Predicted effects of mutations in a minibinder against a viral head-tail joining protein

The target is a head-tail joining protein from a virus, the kind of protein that helps connect a viral capsid to its tail. The binder is a 63-residue minibinder. All structures and binding effects here are computed by a model; none has been measured in the laboratory.

Target sequence: MSIFTDAQRKTTEKIQQYGGALRVVRTSPVDEVTGTGGVDTIVGSGKAIQTEYSTRAIDGDKIKVGDKRLLVEASVVLQEDDKVQFAGKIWTVKRIEELNLDGNTRIFAKVQVRA
Starting binder sequence: MKMSSEETREEIREIQRAIRLGKTEGLEDRVVELMRVVPDNEETAELLRLWLFYIDVKYEKRR

Predicted starting complex, target first:
Amino acid sequence: MSIFTDAQRKTTEKIQQYGGALRVVRTSPVDEVTGTGGVDTIVGSGKAIQTEYSTRAIDGDKIKVGDKRLLVEASVVLQEDDKVQFAGKIWTVKRIEELNLDGNTRIFAKVQVRA
Amino acid sequence: MKMSSEETREEIREIQRAIRLGKTEGLEDRVVELMRVVPDNEETAELLRLWLFYIDVKYEKRR
Repeated sequence: MSIFTDAQRKTTEKIQQYGGALRVVRTSPVDEVTGTGGVDTIVGSGKAIQTEYSTRAIDGDKIKVGDKRLLVEASVVLQEDDKVQFAGKIWTVKRIEELNLDGNTRIFAKVQVRA
Repeated sequence: MKMSSEETREEIREIQRAIRLGKTEGLEDRVVELMRVVPDNEETAELLRLWLFYIDVKYEKRR
């Protein structure tokens, strides 16, 4: 527990130090009768470091050209198909891989995003 | 896949040397995946230290 909690804290500090702002955006349901709704709201925020996939990893199938990988601090909760604002763009979350070695402590998340 | 303790220590030394030289290509995934397969809490703690060192070197020196 203590080494994992310590690692989570220190990893968060590094991501906050080197990363940029990330905001989680959710679109409200659309009322198909009235056309109301469909409004984007910020439901979470934190920091992320942009990294890239190696050319060997890009296969045109699961990881496409232009996909980015974000190292996202543990405080940000994400789901597949969420939208995030990062680096001046809106991205869709395609895949989330968390580092959680003890089953209790999410140290950070590797997140595949696509514009 | 399990690694012997000696293989694990050798891998850790290789990664540490690569980070010190600024040769960080591919190490992000390598360190993370190694943490998932080592059986020893002491080795895990060492890899977490290397993870933090990697982040400093990679993202401070990205220019």

The modelled site on the target combines three surfaces. One is a helical face with I3, F4, A7, K10, T11, K14 and Y18. Another is a set of strands that includes I49, T51, R69, L71, E97, L99, F108 and K110. The loop residue L101 lies alongside.

The binder meets this site with its helices 2 and 3. On helix 2, E28 and D29 form salt bridges with target R69, D29 also pairs with K110, M35 packs against L99 and L101, and R36 hydrogen-bonds to the backbone of E98. On helix 3, T44, A45 and L48 cover I3, F4 and A7. Further along, W51 and L52 reach T11, I55 and D56 meet K14 and Y18, and Y59 spans Y18, I49, T51 and L71.

Each design below changes one or two binder residues in the current lead, which is the best design so far. A mutation is carried forward only if its design is predicted to bind better than that lead.

1. The first design carries E25D/T44F, and its predicted affinity is about the same as that of the starting binder, which remains the current lead. E25 sits in a loop and has no steady target contact, as either glutamate or aspartate. On helix 3, T44 packs on target F4, while F44 reaches I3, F4, A7, L101 and I107. The larger aromatic ring finds more greasy surface, but M35 loses L101 and W51 loses its hydrogen bond to T11, which may offset the gain.

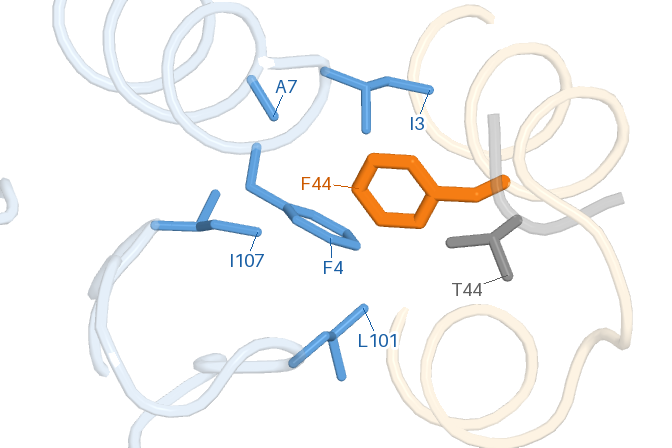
T44F on the binder, with the old side chain in gray, the new one in orange, and target residues I3, F4, A7, L101 and I107 in blue. Throughout, dashed lines are the polar contacts of just the one model drawn; the text follows the consensus of the predictions, so the two can differ.

2. The next mutation is Y59->I, on helix 3. It is expected to reduce affinity strongly, so Y59 stays. In the current lead, Y59 packs on target Y18, I49 and L71 and hydrogen-bonds to T51. With isoleucine, the model no longer places the binder with confidence, so no new contacts can be read. A likely reason is that isoleucine is greasy but lacks both the aromatic ring and the hydroxyl group.

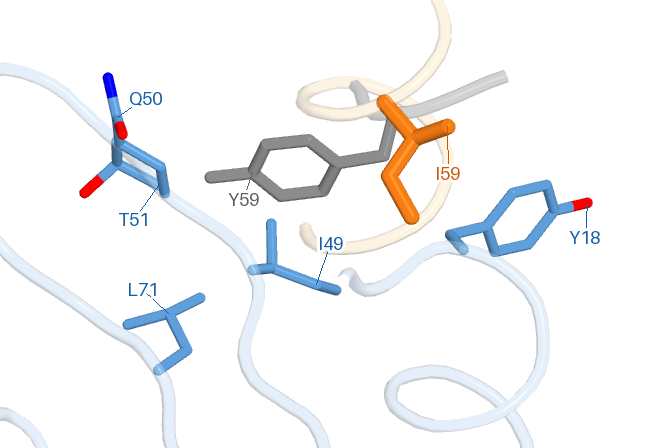
Y59I on the binder, near target residues Y18, I49, T51 and L71.

3. L48->F, also on helix 3, gives lower predicted affinity, and the current lead is unchanged. L48 packs on target A7; F48 keeps that contact and adds I107. Around it, however, T44 shifts from F4 to I3, W51 loses its hydrogen bond to T11, and L52 loses its packing on T11. The bulkier ring may disturb its neighbors more than its extra contact repays.

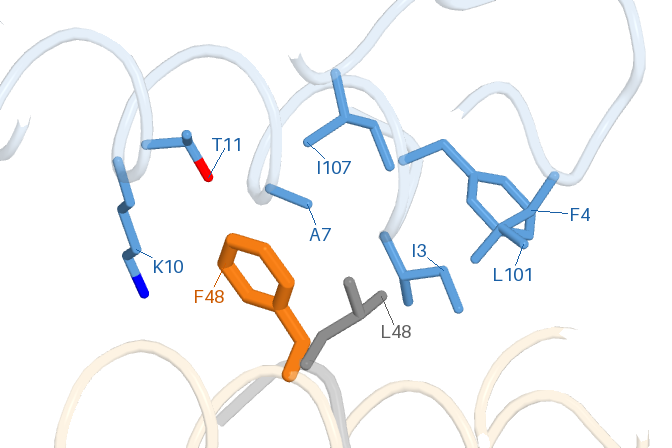
L48F on the binder, near target residues I3, F4, A7, L101 and I107.

4. E28Y/A45E changes helix 2 and helix 3 together. Predicted binding is much reduced, and neither mutation is kept. E28 forms a salt bridge with target R69, hydrogen-bonds to T51 and packs on L71, while A45 packs on I3. The altered binder has no reliable modelled placement. Tyrosine cannot replace the negative charge facing R69, which may contribute, but the pair does not show which mutation does the harm.

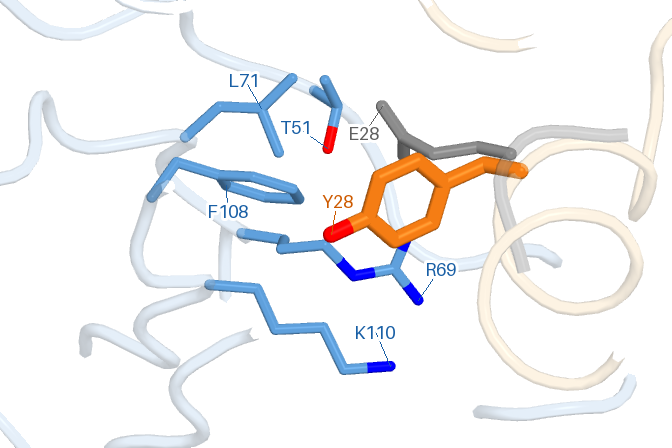
E28Y on the binder, near target residues T51, R69, L71, F108 and K110.

5. E25N/D56F pairs a loop position with one on helix 3. Its predicted affinity is far lower, so the current lead stands. E25 touches nothing steadily on the target. D56, by contrast, packs on K14, forms a salt bridge with it and hydrogen-bonds to Y18. The model loses confidence in where this design sits. Phenylalanine has no charge to offer K14, a plausible cause, although the two mutations are not separated here.

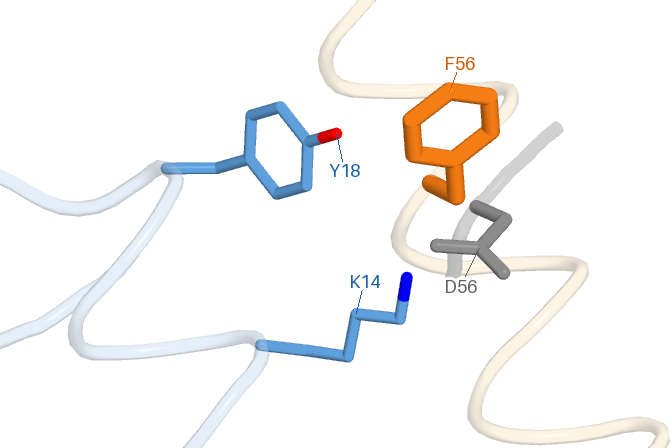
D56F on the binder, near target residues K14 and Y18.

6. A45M/D56W lies entirely on helix 3, and it too is expected to reduce affinity by a large margin; it is set aside. A45 begins with a small packing contact on target I3, and D56 with its charged and polar contacts to K14 and Y18. No trustworthy pose comes back for the double mutant. Tryptophan is large and uncharged, so it cannot restore the salt bridge to K14. Whether methionine at 45 also hurts remains open.

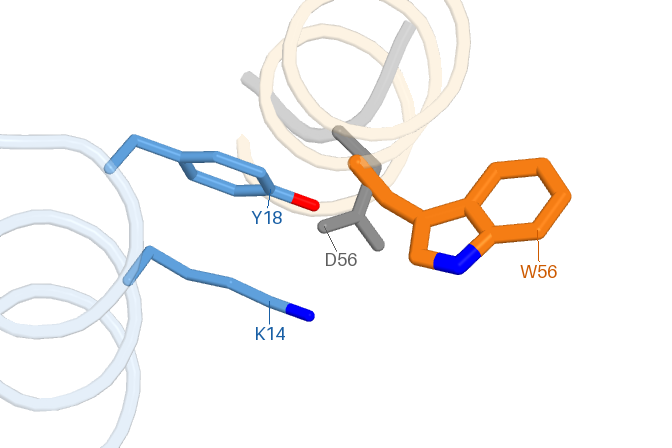
D56W on the binder, laid onto the earlier design's pose near target residues K14 and Y18.

7. E25Y/E28D brings a much lower predicted affinity, and the current lead carries on. E25 has no steady partner on the target, whereas E28 contacts T51, R69 and L71. Again the model cannot settle on a placement, so the fate of those contacts is unknown. Aspartate keeps the negative charge but is shorter than glutamate, which may limit its reach. The tyrosine at 25 could also play a part.

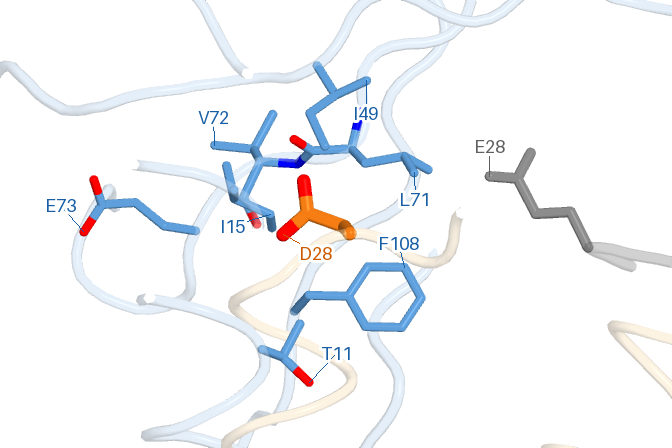
E28D on the binder, laid onto the earlier design's pose near target residues including I49, L71 and F108.

8. D56->A tests this helix 3 position alone. Predicted binding is again far weaker, and D56 is retained. The aspartate's salt bridge to target K14 and hydrogen bond to Y18 both depend on a polar, charged side chain, and alanine has neither property. The binder is no longer confidently placed. Because nothing else changes, this loss can be assigned to position 56 itself.

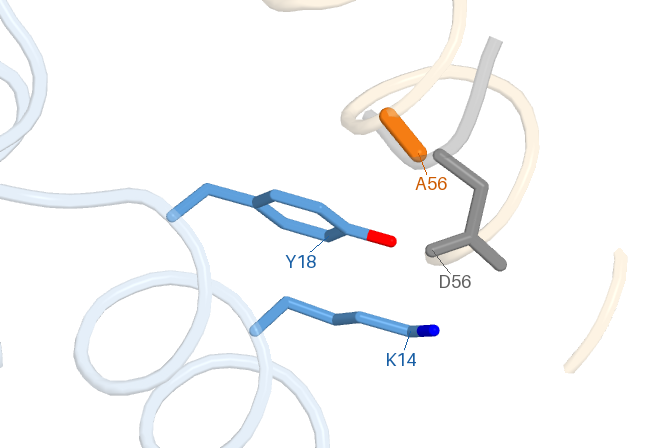
D56A on the binder, near target residues K14 and Y18.

9. N41L/E60A changes both ends of helix 3. Predicted affinity is higher, and this design becomes the current lead with both mutations carried forward. N41 makes only slight contact with target I3, while L41 packs on I3 and F4. At the other end, A60 still packs on Y18, as E60 did. A greasy leucine suits a greasy patch better than a polar asparagine, which may explain some of the gain, but the separate contributions are not resolved.

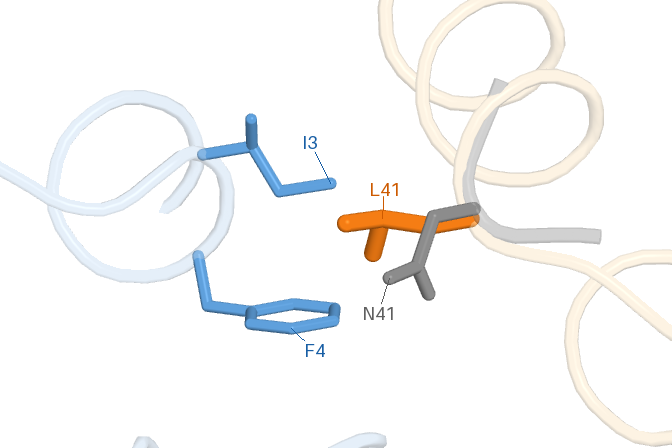
N41L on the binder, near target residues I3 and F4.

10. E28D/R62T is made on the new lead, and it is expected to reduce affinity severely; neither mutation is kept. D28 retains the salt bridge to target R69 but loses the hydrogen bond to T51 and the packing on T51 and L71. R62, near the end of helix 3, gives up a hydrogen bond to the backbone of Q50 when it becomes threonine. The shorter acid seems to preserve charge without the rest of glutamate's contacts, though R62T may share the blame.

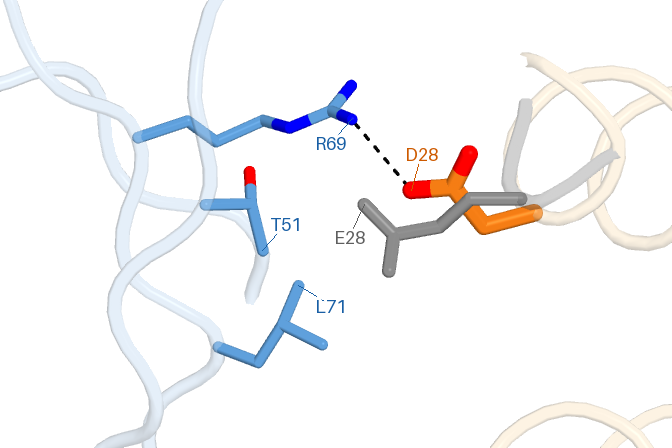
E28D on the binder, near target residues T51, R69 and L71.

11. V32->T is a single mutation on helix 2. Predicted binding is improved, and T32 joins the current lead. V32 packs only on target F108. T32 packs on L99, F108 and K110 and adds a hydrogen bond to K110. The two side chains are similar in size, but threonine carries a hydroxyl group, which probably suits a spot where greasy residues lie beside a lysine.

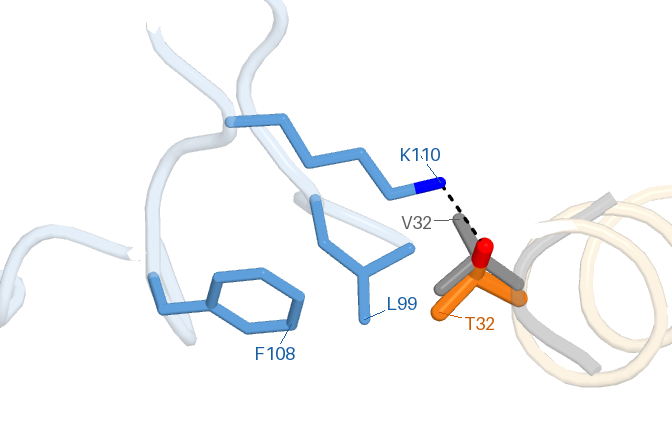
V32T on the binder, near target residues L99, F108 and K110.

12. Y54F/I55L makes two conservative changes on helix 3, and predicted affinity is essentially unchanged, so the lead stays as it is. Position 54 has no steady target contact before or after. I55 packs on target K14 and Y18, while L55 keeps only K14. Elsewhere E33 gains a salt bridge with K110, but E28 loses its own with R69. These shifts may roughly cancel.

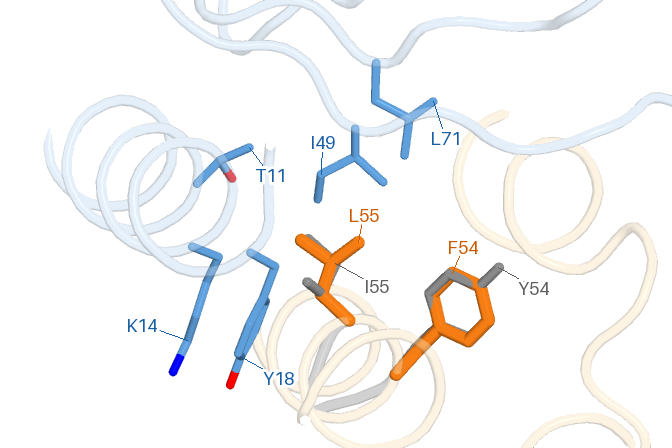
Y54F and I55L on the binder, near target residues T11, K14, Y18, I49 and L71.

13. G22K/L48F combines a loop mutation with one on helix 3. Predicted binding is about level with the current lead, which is not replaced. K22 touches nothing steadily, just like G22. L48 packs on target I3, F4 and A7; F48 holds all three and adds L101 and I107. In exchange, M35 loses L99, T44 loses F4 and L52 loses T11. As before, the larger ring appears to gain surface at its neighbors' expense.

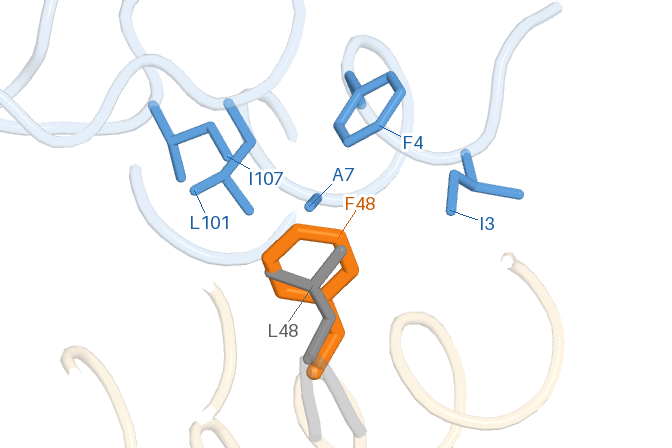
L48F on the binder, near target residues I3, F4, A7, L101 and I107.

14. G22->K now appears by itself, and predicted affinity is again unchanged; G22 remains. Neither glycine nor lysine makes a steady contact with the target from this loop, and no contact changes elsewhere. A position this far from the interface would be expected to have little direct influence.

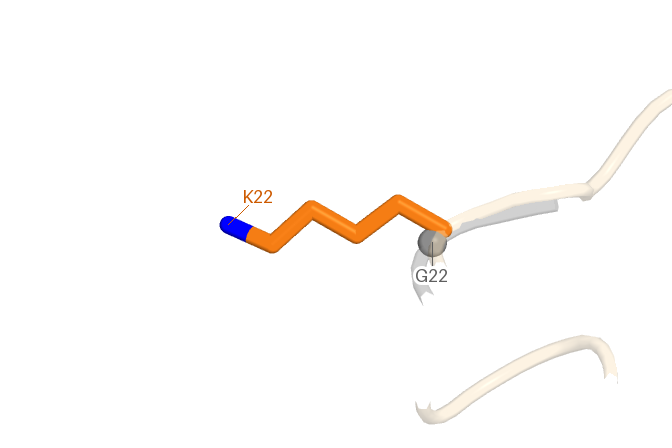
G22K on the binder, at a loop position with no target residue close enough to be drawn.

15. L52K/D56N changes two neighboring contact points on helix 3. Predicted affinity is much lower, and the current lead is kept. L52 packs on target K10 and T11, and D56 holds K14 and Y18. The model gives no dependable placement for the double mutant. Its charges are unfavorable on paper: a new lysine is introduced near K10, and asparagine removes the negative charge that pairs with K14. The two effects cannot be told apart.

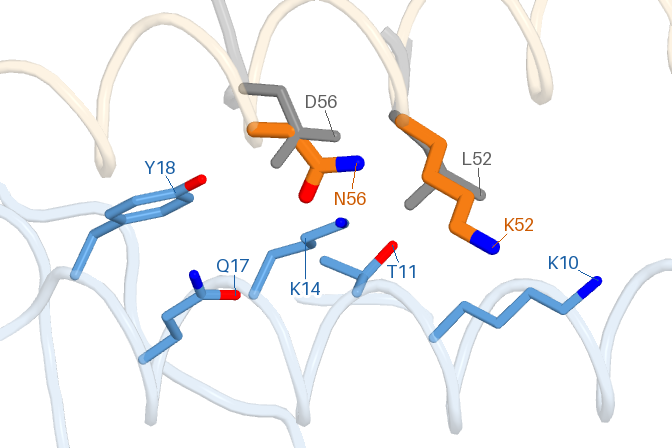
L52K and D56N on the binder, laid onto the earlier design's pose near target residues K10, T11, K14 and Y18.

16. R36E/R62E reverses the charge at two positions, and the result is lower predicted affinity; both arginines stay. On helix 2, R36 forms a salt bridge with target E97 and hydrogen-bonds to the backbone of E98. E36 loses both and only grazes L99 and L101. R62 has just a slight contact with Q50, and E62 has none. A negative side chain is a poor match for the acidic E97 and E98, the likelier source of the loss.

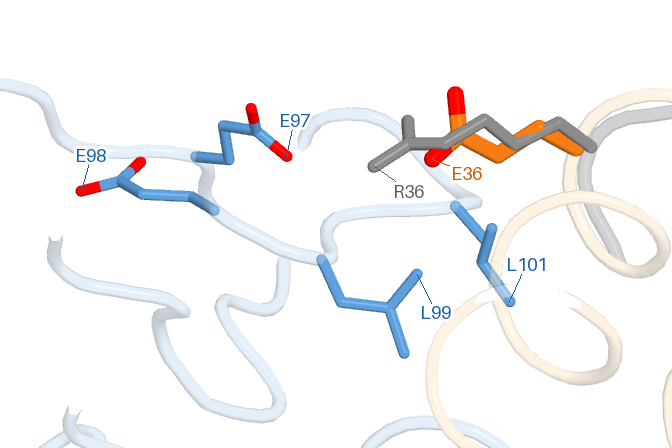
R36E on the binder, near target residues E97, E98, L99 and L101.

17. D56->E keeps the acid but lengthens it. It is expected to reduce affinity, though less severely than D56->A, and D56 is retained. E56 still has the salt bridge to target K14 and the hydrogen bond to Y18, but it packs on Y18 instead of K14, and nearby I55 loses Y18. Charge alone therefore seems insufficient; the extra length may fit less well here.

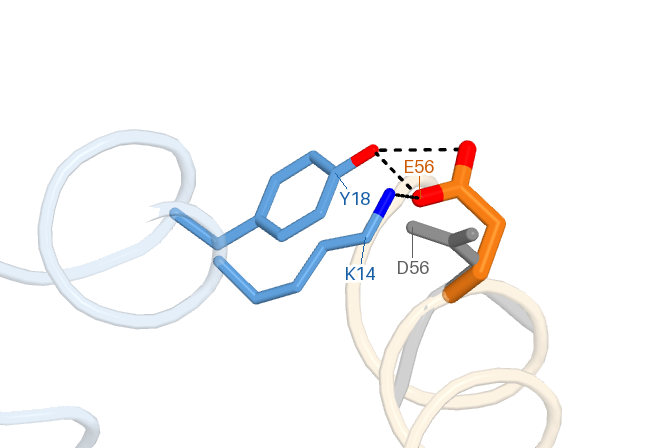
D56E on the binder, near target residues K14 and Y18.

18. T44I/D56P places both changes on helix 3. Predicted binding is greatly reduced, and the current lead remains. I44 makes only light contact with target I3, F4 and L101, in place of T44's packing on F4. P56 packs on Y18 but loses the salt bridge to K14 and the hydrogen bond to Y18. Proline also tends to disrupt helices, a likely added cost, though T44I is not tested separately.

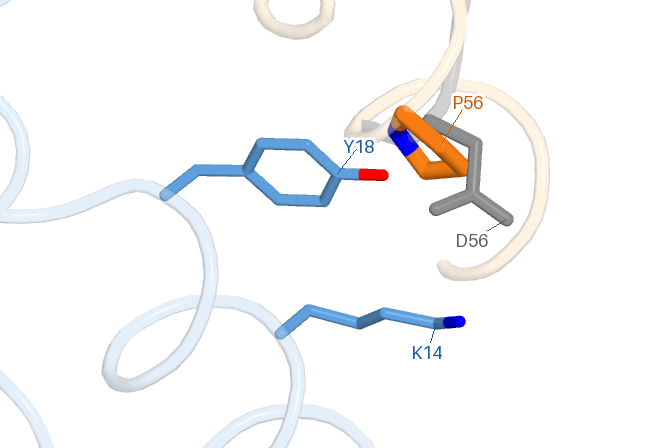
D56P on the binder, near target residues K14 and Y18.

The overall best is the design reached with V32T, which also carries N41L and E60A. Its predicted affinity is far higher than that of the starting binder, and its modelled interface is confident.

Final binder sequence: MKMSSEETREEIREIQRAIRLGKTEGLEDRVTELMRVVPDLEETAELLRLWLFYIDVKYAKRR

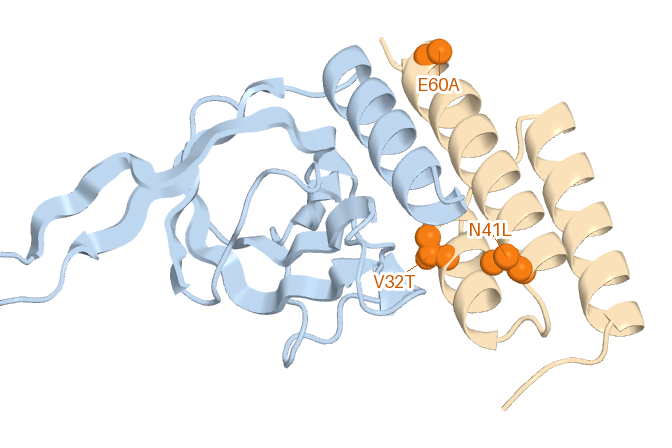
The whole final complex, with the target in pale blue, the binder in pale orange, and the side chains that differ from the start as orange spheres.

What this target wants, according to the predictions, is a binder that matches its patches of charge and grease. Near K14 and Y18, position 56 favors aspartate: alanine is far worse, glutamate is worse, and every other replacement tried there fails in company with a second mutation. Position 59 favors tyrosine over isoleucine, consistent with a need for both a ring and a polar group.

On helix 2, glutamate at 28 looks valuable beside R69, T51 and L71, although each of its replacements was tested with a partner. Arginine at 36 suits the acidic E97 and E98, with the same caution. Threonine at 32 is the clearest gain, since it was tested alone: it combines packing with a hydrogen bond to K110.

Around I3 and F4, leucine at 41 is promising, but its benefit is not separated from that of alanine at 60. Leucine at 48 is a sound choice, because phenylalanine there adds contacts without improving the prediction. Position 22 offers little leverage. The predictions favor avoiding lost or reversed charge beside charged target residues, and distrusting a bulkier side chain that gains contacts by displacing its neighbors.